# Substitutions in a minibinder for a Hoeflea invasion associated locus B protein

The target is an invasion associated locus B family protein from Hoeflea, or possibly one domain of it.

Target sequence: MLDGALPVAVVTLCMITSTSVSAQTDGQKGPRAQTAATLPAWIVSCSNANSLGAFQCAMEQTLFVSASGQRLLSMKLVRNPSDRDQIVATLSLPHGILLDVGVTFWVDDGPKSVATISHADGSGSYATFPLDQKLSDALRKGKVFKVSAKSLDGEDFVFELSLEGFSATRDIMMRASS

The starting minibinder has 63 residues: MDLTAKDILDMILKSGADYLIIRNGDDELAVFLYKDPDTGTYTMHMFPVDDDFDFIDDRRRRR

In silico complex, binder last:
């Protein structure tokens, strides 16, 4: 179930005759037989596992080290609870970077911005920044979001996140959060 | 159409399925439901899909 098997249409299938809630045969016959394990770059997650009992939604993309499957970098976006028309992004960065110089980010060949790294935990270091109008427009129209951090040796590490599906997924996240 | 997370959960629970494809005109949304067996809380994973997500090739003609 959790592993990316997907197909059913609500309008047509709300009359599902199966009385079992068990997985509808996952991924089989799949319209994307060759891509059963492939997920889109951006996914919205909504959960009510919080003290308020209300759904809180976020959209996220995570890069993994292909050899180990270990998380390398993630970008998580949420609707700002204090300004509901604004989105706030958080970058989770791997350990081993210079903290005080911050993180540089940009879209495609566009202008660069810097975010402060605010804290770290066992999983990595974190930088949070709001999406102003220019950045939001760039993310919705662009192809690649780029993140640069400096290693302890002073070398730049550059990470690239696909923006495929960003605009549509952002709209889903915002509507689900309303 | 402004479907909130609660609205979507209600639709999935009524359907009895593990996931739904929700259609709104040309837009399609896949929704997968996970229920934590210990807490009884829900997590939904959602993403847009294109026309050929379920039934492959021929959906391109309907965009």
């Amino acid at each position: 179930m959790l592993d990316g098997a997907l197909p059913v249409a609500v309008v047509t299938l709300c009359m599902i005759t199966s009385t079992s809630v068990s997985a509808q045969t996952d991924g089989q016959k799949g319209p994307r037989a060759q891509t059963a394990a492939t997920l889109p770059a951006w996914i919205v997650s909504c959960s009510n596992a919080n003290s308020l009992g209300a759904f809180q939604c976020a959209m996220e993309q995570t890069l993994f080290v292909s050899a180990s499957g270990q998380r390398l970098l993630s970008m998580k976006l949420v609707r700002n609870p204090s300004d509901r028309d604004q989105i706030v992004a958080t970058l989770s960065l791997p350990h081993g970077i210079l903290l005080d110089v911050g993180v540089t980010f940009w879209v495609d060949d566009g202008p660069k911005s810097v975010a402060t790294i605010s804290h770290a935990d066992g999983s990595g270091s974190y930088a949070t920044f709001p999406l102003d109008q220019k950045l939001s427009d760039a993310l919705r129209k662009g192809k690649v979001f780029k993140v640069s951090a400096k290693s302890l040796d002073g070398e730049d590490f550059v990470f690239e996140l696909s923006l495929e599906g960003f605009s549509a997924t952002r709209d889903i996240m915002m509507r689900a959060s309303s | 159409m402004d479907l909130t997370a609660k609205d979507i959960l209600d639709m999935i629970l009524k359907s009895g399925a593990d996931y739904l494809i929700i259609r709104n005109g040309d837009d399609e949304l896949a929704v997968f439901l996970y229920k934590d067996p210990d807490t009884g809380t829900y997590t939904m994973h959602m993403f847009p899909v294109d026309d050929d997500f379920d039934f492959i090739d021929d959906r391109r003609r309907r965009r």

The site comprises a target strand (Ile43 to Ser47), nearby loops carrying Asn48 and Phe55, and a helix (Ala168 to Ala176). The binder's third strand pairs with the target strand through backbone hydrogen bonds.

All structures here are computed, and every binding outcome is derived from them rather than measured. Each round modifies the best design so far, called the parent sequence.

## Round 1: Met44→Leu + Met46→Leu

Judged against the starting sequence, this pair confers diminished predicted binding. Both third-strand positions keep their backbone hydrogen bonds, and Leu44 still rests on target Phe55. Leu46 retains target Val44 and Ile172 but loses Cys46, perhaps because leucine has less reach than methionine.

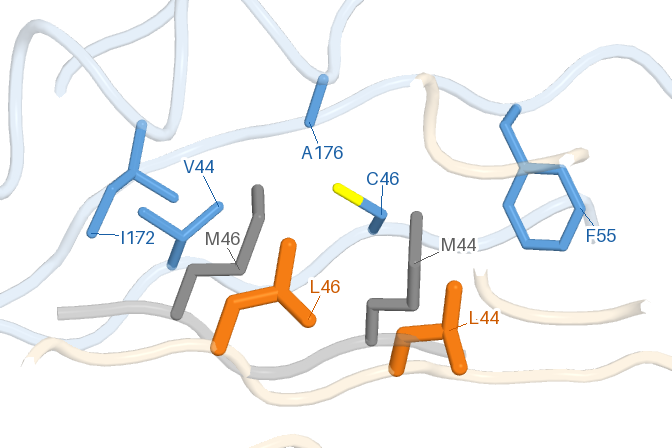
Met44→Leu and Met46→Leu near target Val44, Cys46, Phe55 and Ile172, with old side chains gray, new ones orange and target residues blue. Here and below, any dashes link polar atoms that lie close in one sampled model; only those that persist from model to model count as bonds in the text.

## Round 2: Met44→Trp + Met46→Leu + Asp50→Gln

With these substitutions, the binder is expected to bind far worse. No reliable complex emerges. Tryptophan may be too bulky where Met44 met target Phe55, though its effect is not isolated. Binder loop residue Asp50 had no consistent contact.

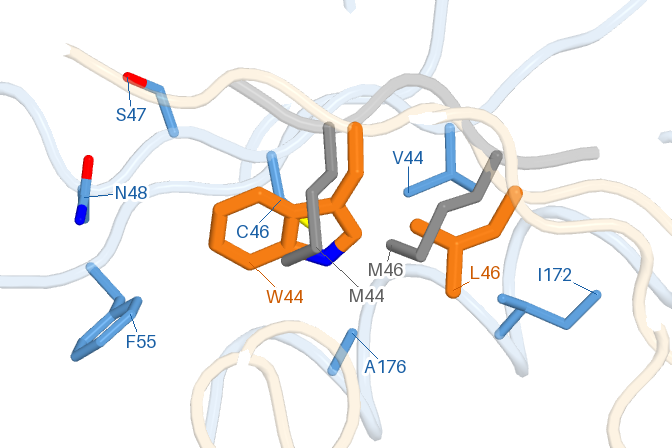
Met44→Trp and Met46→Leu near target Val44, Cys46, Phe55 and Ile172.

## Round 3: Ala5→Arg + Tyr34→Phe

The predicted effect is strongly negative, and the binder's placement becomes uncertain. Ala5, in its first helix, nestled against target Cys46 and Phe55 and shared a backbone hydrogen bond with Ala176. A long, charged arginine plausibly cannot fit there, making it a likelier cause than the change at binder Tyr34, which made no regular contact.

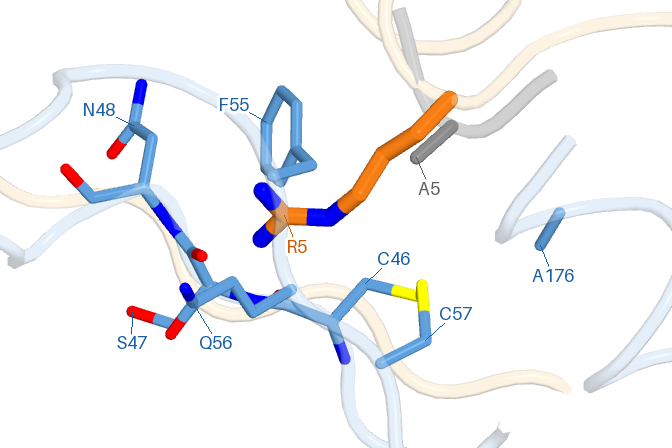
Ala5→Arg, overlaid on the parent's pose, near target Cys46, Phe55 and Ala176.

## Round 4: Lys6→Gln + Met44→Leu

With this pair installed, the model predicts a superior binder. Helix residue Lys6 only grazed target Phe55, whereas the uncharged Gln6 lies against it. Leu44 preserves methionine's contacts, though the binder shifts and its Tyr42 and Met46 give up some of theirs. Extra packing around the target's aromatic ring may explain the gain. This becomes the parent sequence.

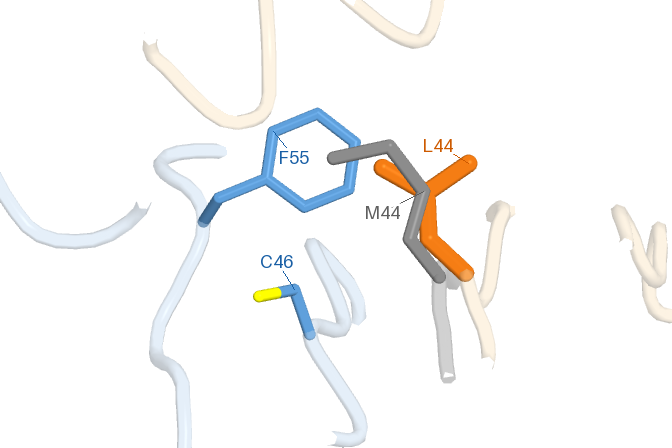
Met44→Leu beside target Cys46 and Phe55.

## Round 5: Asp27→Asn + Met46→Ile + Asp58→Glu

These substitutions severely compromise predicted affinity. Ile46 keeps methionine's contacts with target Val44 and Ile172, binder position 27 remains unengaged, and Glu58 merely brushes the target. Binder Pro48 loses target Ala168 while binder Tyr42 regains target Phe55. Such modest changes do not explain so large a drop.

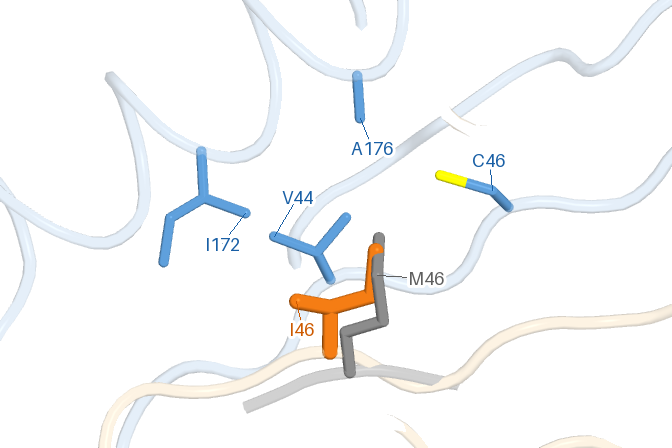
Met46→Ile near target Val44 and Ile172, with the parent overlaid on the new pose.

## Round 6: Ile21→Val + Met46→Ile + Asp57→Ala

Relative to the parent sequence, this set confers greatly diminished predicted binding, with no dependable docking arrangement. Of the three binder residues, only Met46 consistently touched the target. Trimming Ile21 could instead disturb the binder's own fold.

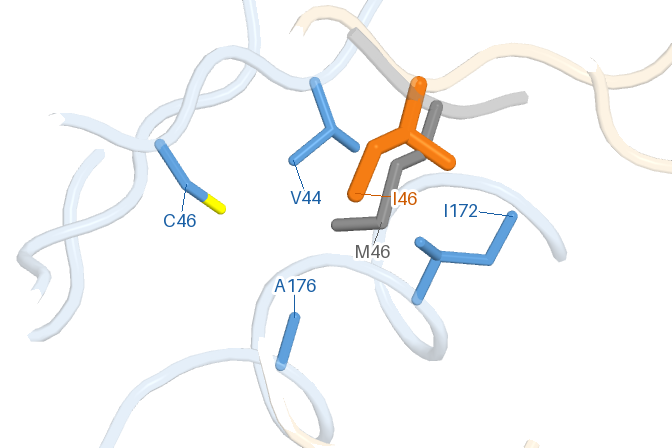
Met46→Ile near target Val44, Cys46 and Ile172.

## Round 7: Leu3→Tyr + His45→Glu

If this pair is introduced, the binder should bind about equally well in the model. Tyr3, in the binder's opening loop, skims target Arg175 and Ala176 just as leucine did. On the third strand, Glu45 trades histidine's hydrogen bond to target Ser45 for glancing contacts, suggesting that bond is dispensable. The parent sequence stays.

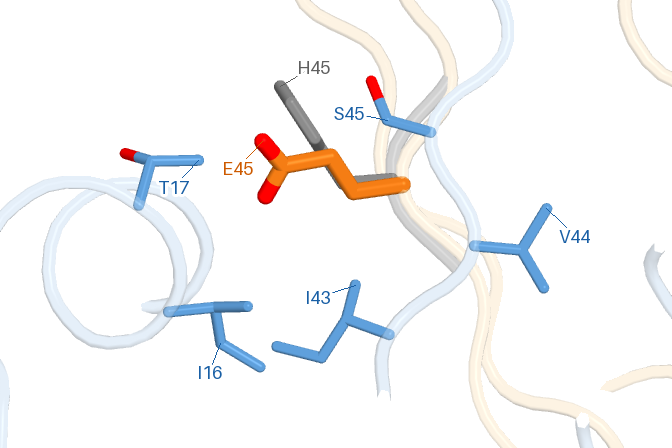
His45→Glu near target Ile43, Val44 and Ser45, with the parent overlaid on the new pose.

## Round 8: Asp27→Asn + Met46→Ile

The effect on computed binding is sharply negative, and no trustworthy complex forms. The loss in round 5 therefore does not require Asp58→Glu. Isoleucine's branched side chain may fit poorly in this background, or the binder may need Asp27's charge; the pair cannot separate these possibilities.

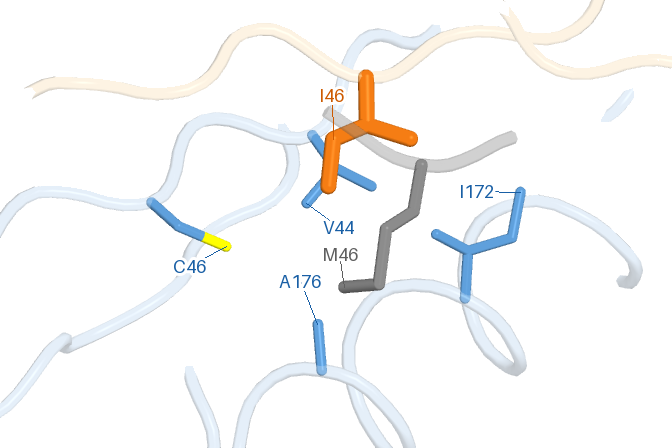
Met46→Ile beside target Val44, Ile172 and Ala176.

## Round 9: Tyr19→Arg + Asn24→Leu + Met46→Ile

This trio is predicted to make a superior binder. Ile46 keeps its backbone bond to target Val44, but its side chain now packs only against Ile172, and binder Tyr42 recovers target Phe55. Arg19 and Leu24, in the first strand, have no lasting target contact and may act through the fold. Isoleucine at 46 is evidently acceptable in some company. All three carry forward.

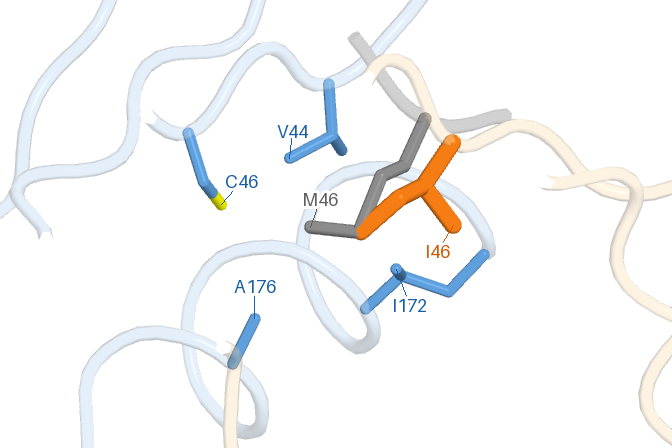
Met46→Ile with target Val44, Cys46, Ile172 and Ala176.

## Round 10: Asp2→Lys + Leu44→Glu + Ile46→Leu

The combination badly compromises modelled affinity and leaves the binding mode unresolved. Glu44 puts a charge where leucine met target Phe55, probably a costly burial. Lys2 also reverses a binder charge near target Arg175, while Leu46 keeps its position hydrophobic.

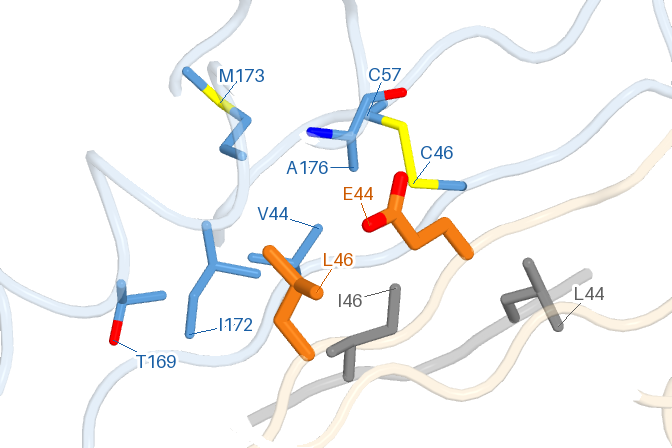
Leu44→Glu and Ile46→Leu, overlaid on the parent's pose, near target Val44, Cys46 and Ile172.

## Round 11: Ile46→Leu + Ile56→Glu

Against the parent sequence, this pair confers essentially no change in predicted binding. Leu46 adds packing with target Val44 and keeps Ile172, while binder loop position 56 stays out of contact. Leucine at 46 is thus unlikely to explain round 10 alone. Neither substitution is kept.

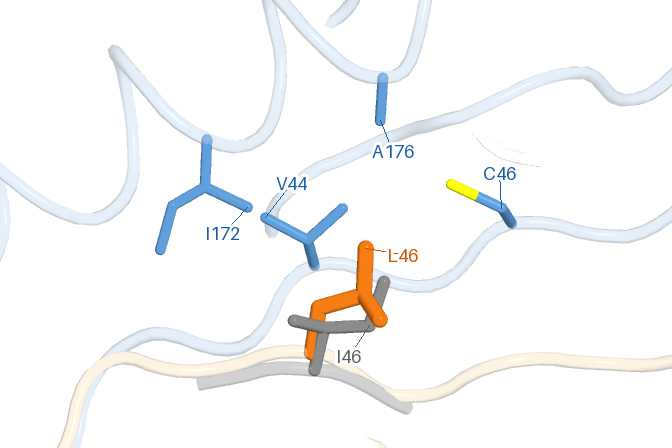
Ile46→Leu near target Val44 and Ile172.

## Round 12: Leu3→Tyr + Asp58→Glu

With these changes, the binder is expected to bind better. Where Leu3 hardly reached the target helix, Tyr3 lies against Arg175 and makes a backbone hydrogen bond with target Ser178. Aromatic rings pair well with arginine, and Glu58 has no stable contact, so tyrosine is the likelier contributor. Round 7 suggests that any benefit depends on context. Both enter the parent sequence.

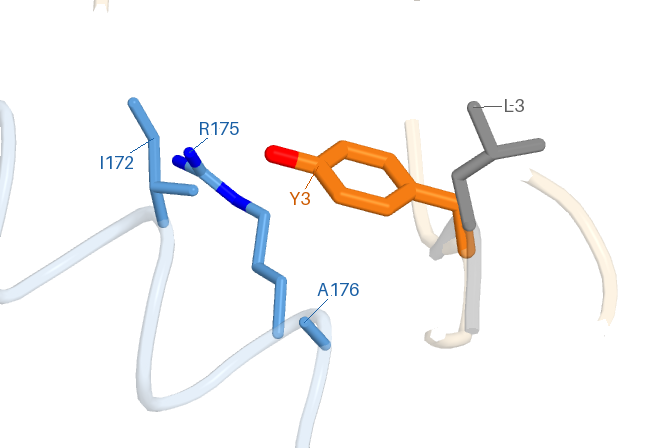
Leu3→Tyr near target Arg175 and Ala176, with the parent overlaid on the new pose.

## Round 13: Ile21→Thr + His45→Glu

The predicted effect is roughly neutral. Thr21 gives up isoleucine's packing on target Val8, and Glu45 again forfeits the hydrogen bond to target Ser45. Neither contact seems essential. The parent sequence is unchanged.

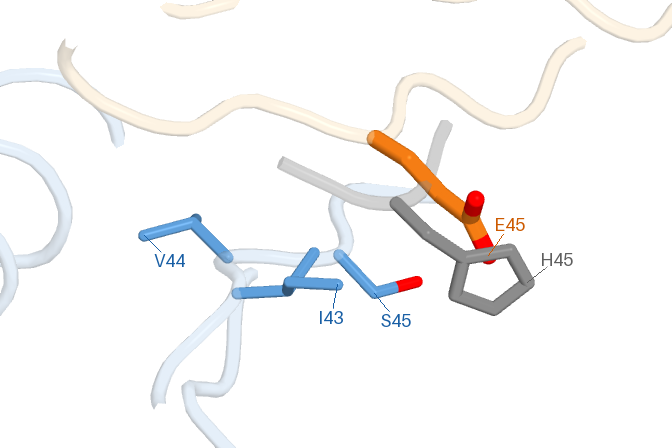
His45→Glu beside target Ile43, Val44 and Ser45.

## Round 14: Leu20→Asp + Phe55→Tyr

This pair yields an approximately equivalent binder in the predictions. Binder position 20 is unengaged either way, and the binder's own Phe55, in a loop, loses only a faint touch on target Val8. Binder Thr43 and Ile46 pick up contacts with the target strand, without net benefit, so the parent sequence stands.

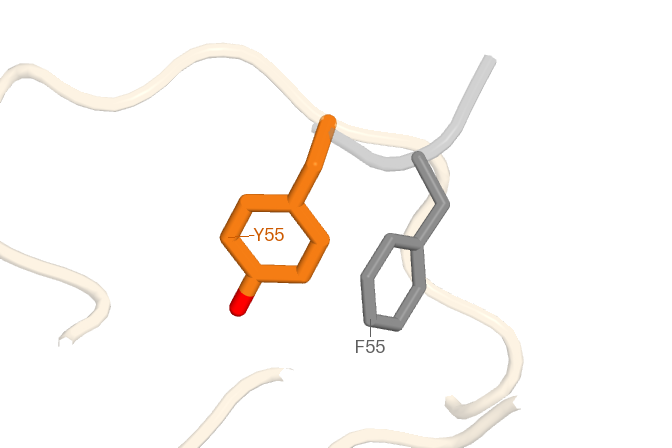
Binder Phe55→Tyr, with the parent overlaid on the new pose and no target residue close enough to draw.

## Round 15: Arg19→His + Phe55→Leu + Ile56→Glu

These substitutions compromise predicted affinity. Binder positions 19 and 55 lose light contacts with target Leu6 and Val8, and position 56 still has none. Binder His45 exchanges its hydrogen bond for packing, but that bond was expendable before, so the contacts offer little explanation.

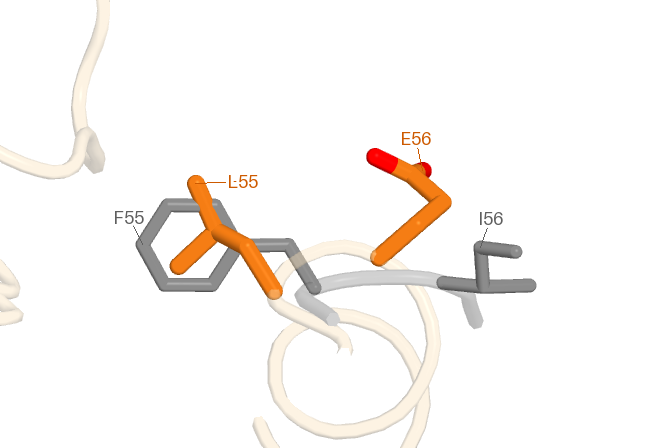
Binder Phe55→Leu and Ile56→Glu, with the parent overlaid on the new pose and no target residue close enough to draw.

## Round 16: Arg19→Glu + Ile21→Lys + Pro48→Phe

Compared with the parent sequence, this set confers diminished modelled binding. Phe48, on the third strand, adds target Thr169 to proline's partners Ala168 and Ile172, while Glu19 and Lys21 lose target Leu6 and Val8. As the binder shifts, target Arg175 loses both its packing with Tyr3 and a salt bridge the parent makes through Asp27. Those losses may outweigh the added packing.

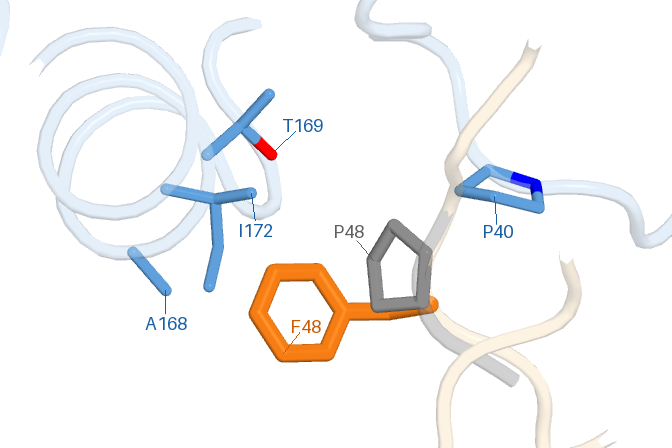
Pro48→Phe near target Ala168, Thr169 and Ile172, with the parent overlaid on the new pose.

## Round 17: Tyr3→Trp + Arg19→Glu + Ile56→Lys

With these three changes, the binder is predicted to bind worse. Trp3 covers target Ile172, Arg175 and Ala176 but lacks the bond to Ser178, and Lys56 stays clear of the target. As in round 16, binder Asp27 loses its salt bridge and Tyr42 its bond to target Ser47. Both rounds share Arg19→Glu, which could be responsible.

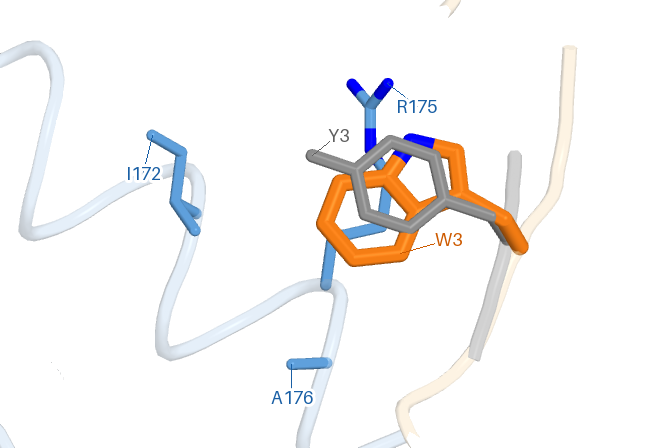
Tyr3→Trp near target Ile172, Arg175 and Ala176, with the parent overlaid on the new pose.

## What this target wants from a binder

The best design comes from round 12, with a confidently modelled interface and far better predicted binding than the start. It carries Leu3→Tyr + Lys6→Gln + Tyr19→Arg + Asn24→Leu + Met44→Leu + Met46→Ile + Asp58→Glu.

Final sequence: MDYTAQDILDMILKSGADRLIIRLGDDELAVFLYKDPDTGTYTLHIFPVDDDFDFIDERRRRR

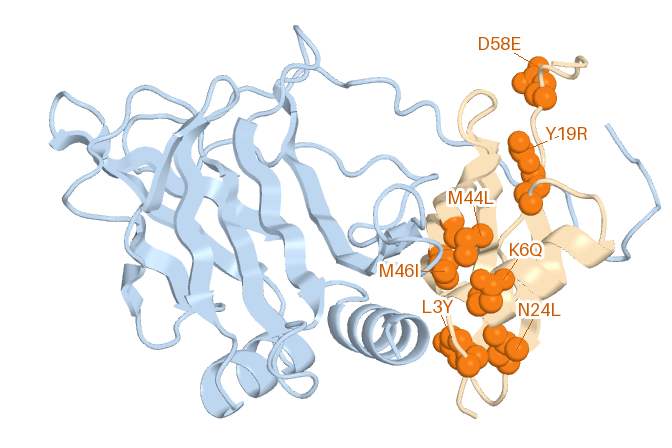
The final complex, with the target pale blue, the binder pale orange and side chains that differ from the start as orange spheres.

The predictions favor a binder strand whose positions 42, 44 and 46 make backbone bonds to target Asn48, Cys46 and Val44. Hydrophobic side chains flank this pairing: binder Ala5, Leu9 and Leu44 meet target Phe55, Leu29 and Pro48 meet target Ile172, and Phe47 meets target Pro40 and Ile43. Binder position 46 accepts methionine, isoleucine or leucine depending on background, while position 45 tolerates histidine or glutamate.

At the target helix, the models favor binder Tyr3 and acidic Asp27 engaging Arg175. Binder Arg19 also seems worth keeping, since every variant replacing it fares worse despite its minimal contact.

The predictions argue against arginine at binder position 5, tryptophan or glutamate at 44, and larger rings at 3 or 48. Each was tried alongside other substitutions, so these cautions remain inferences.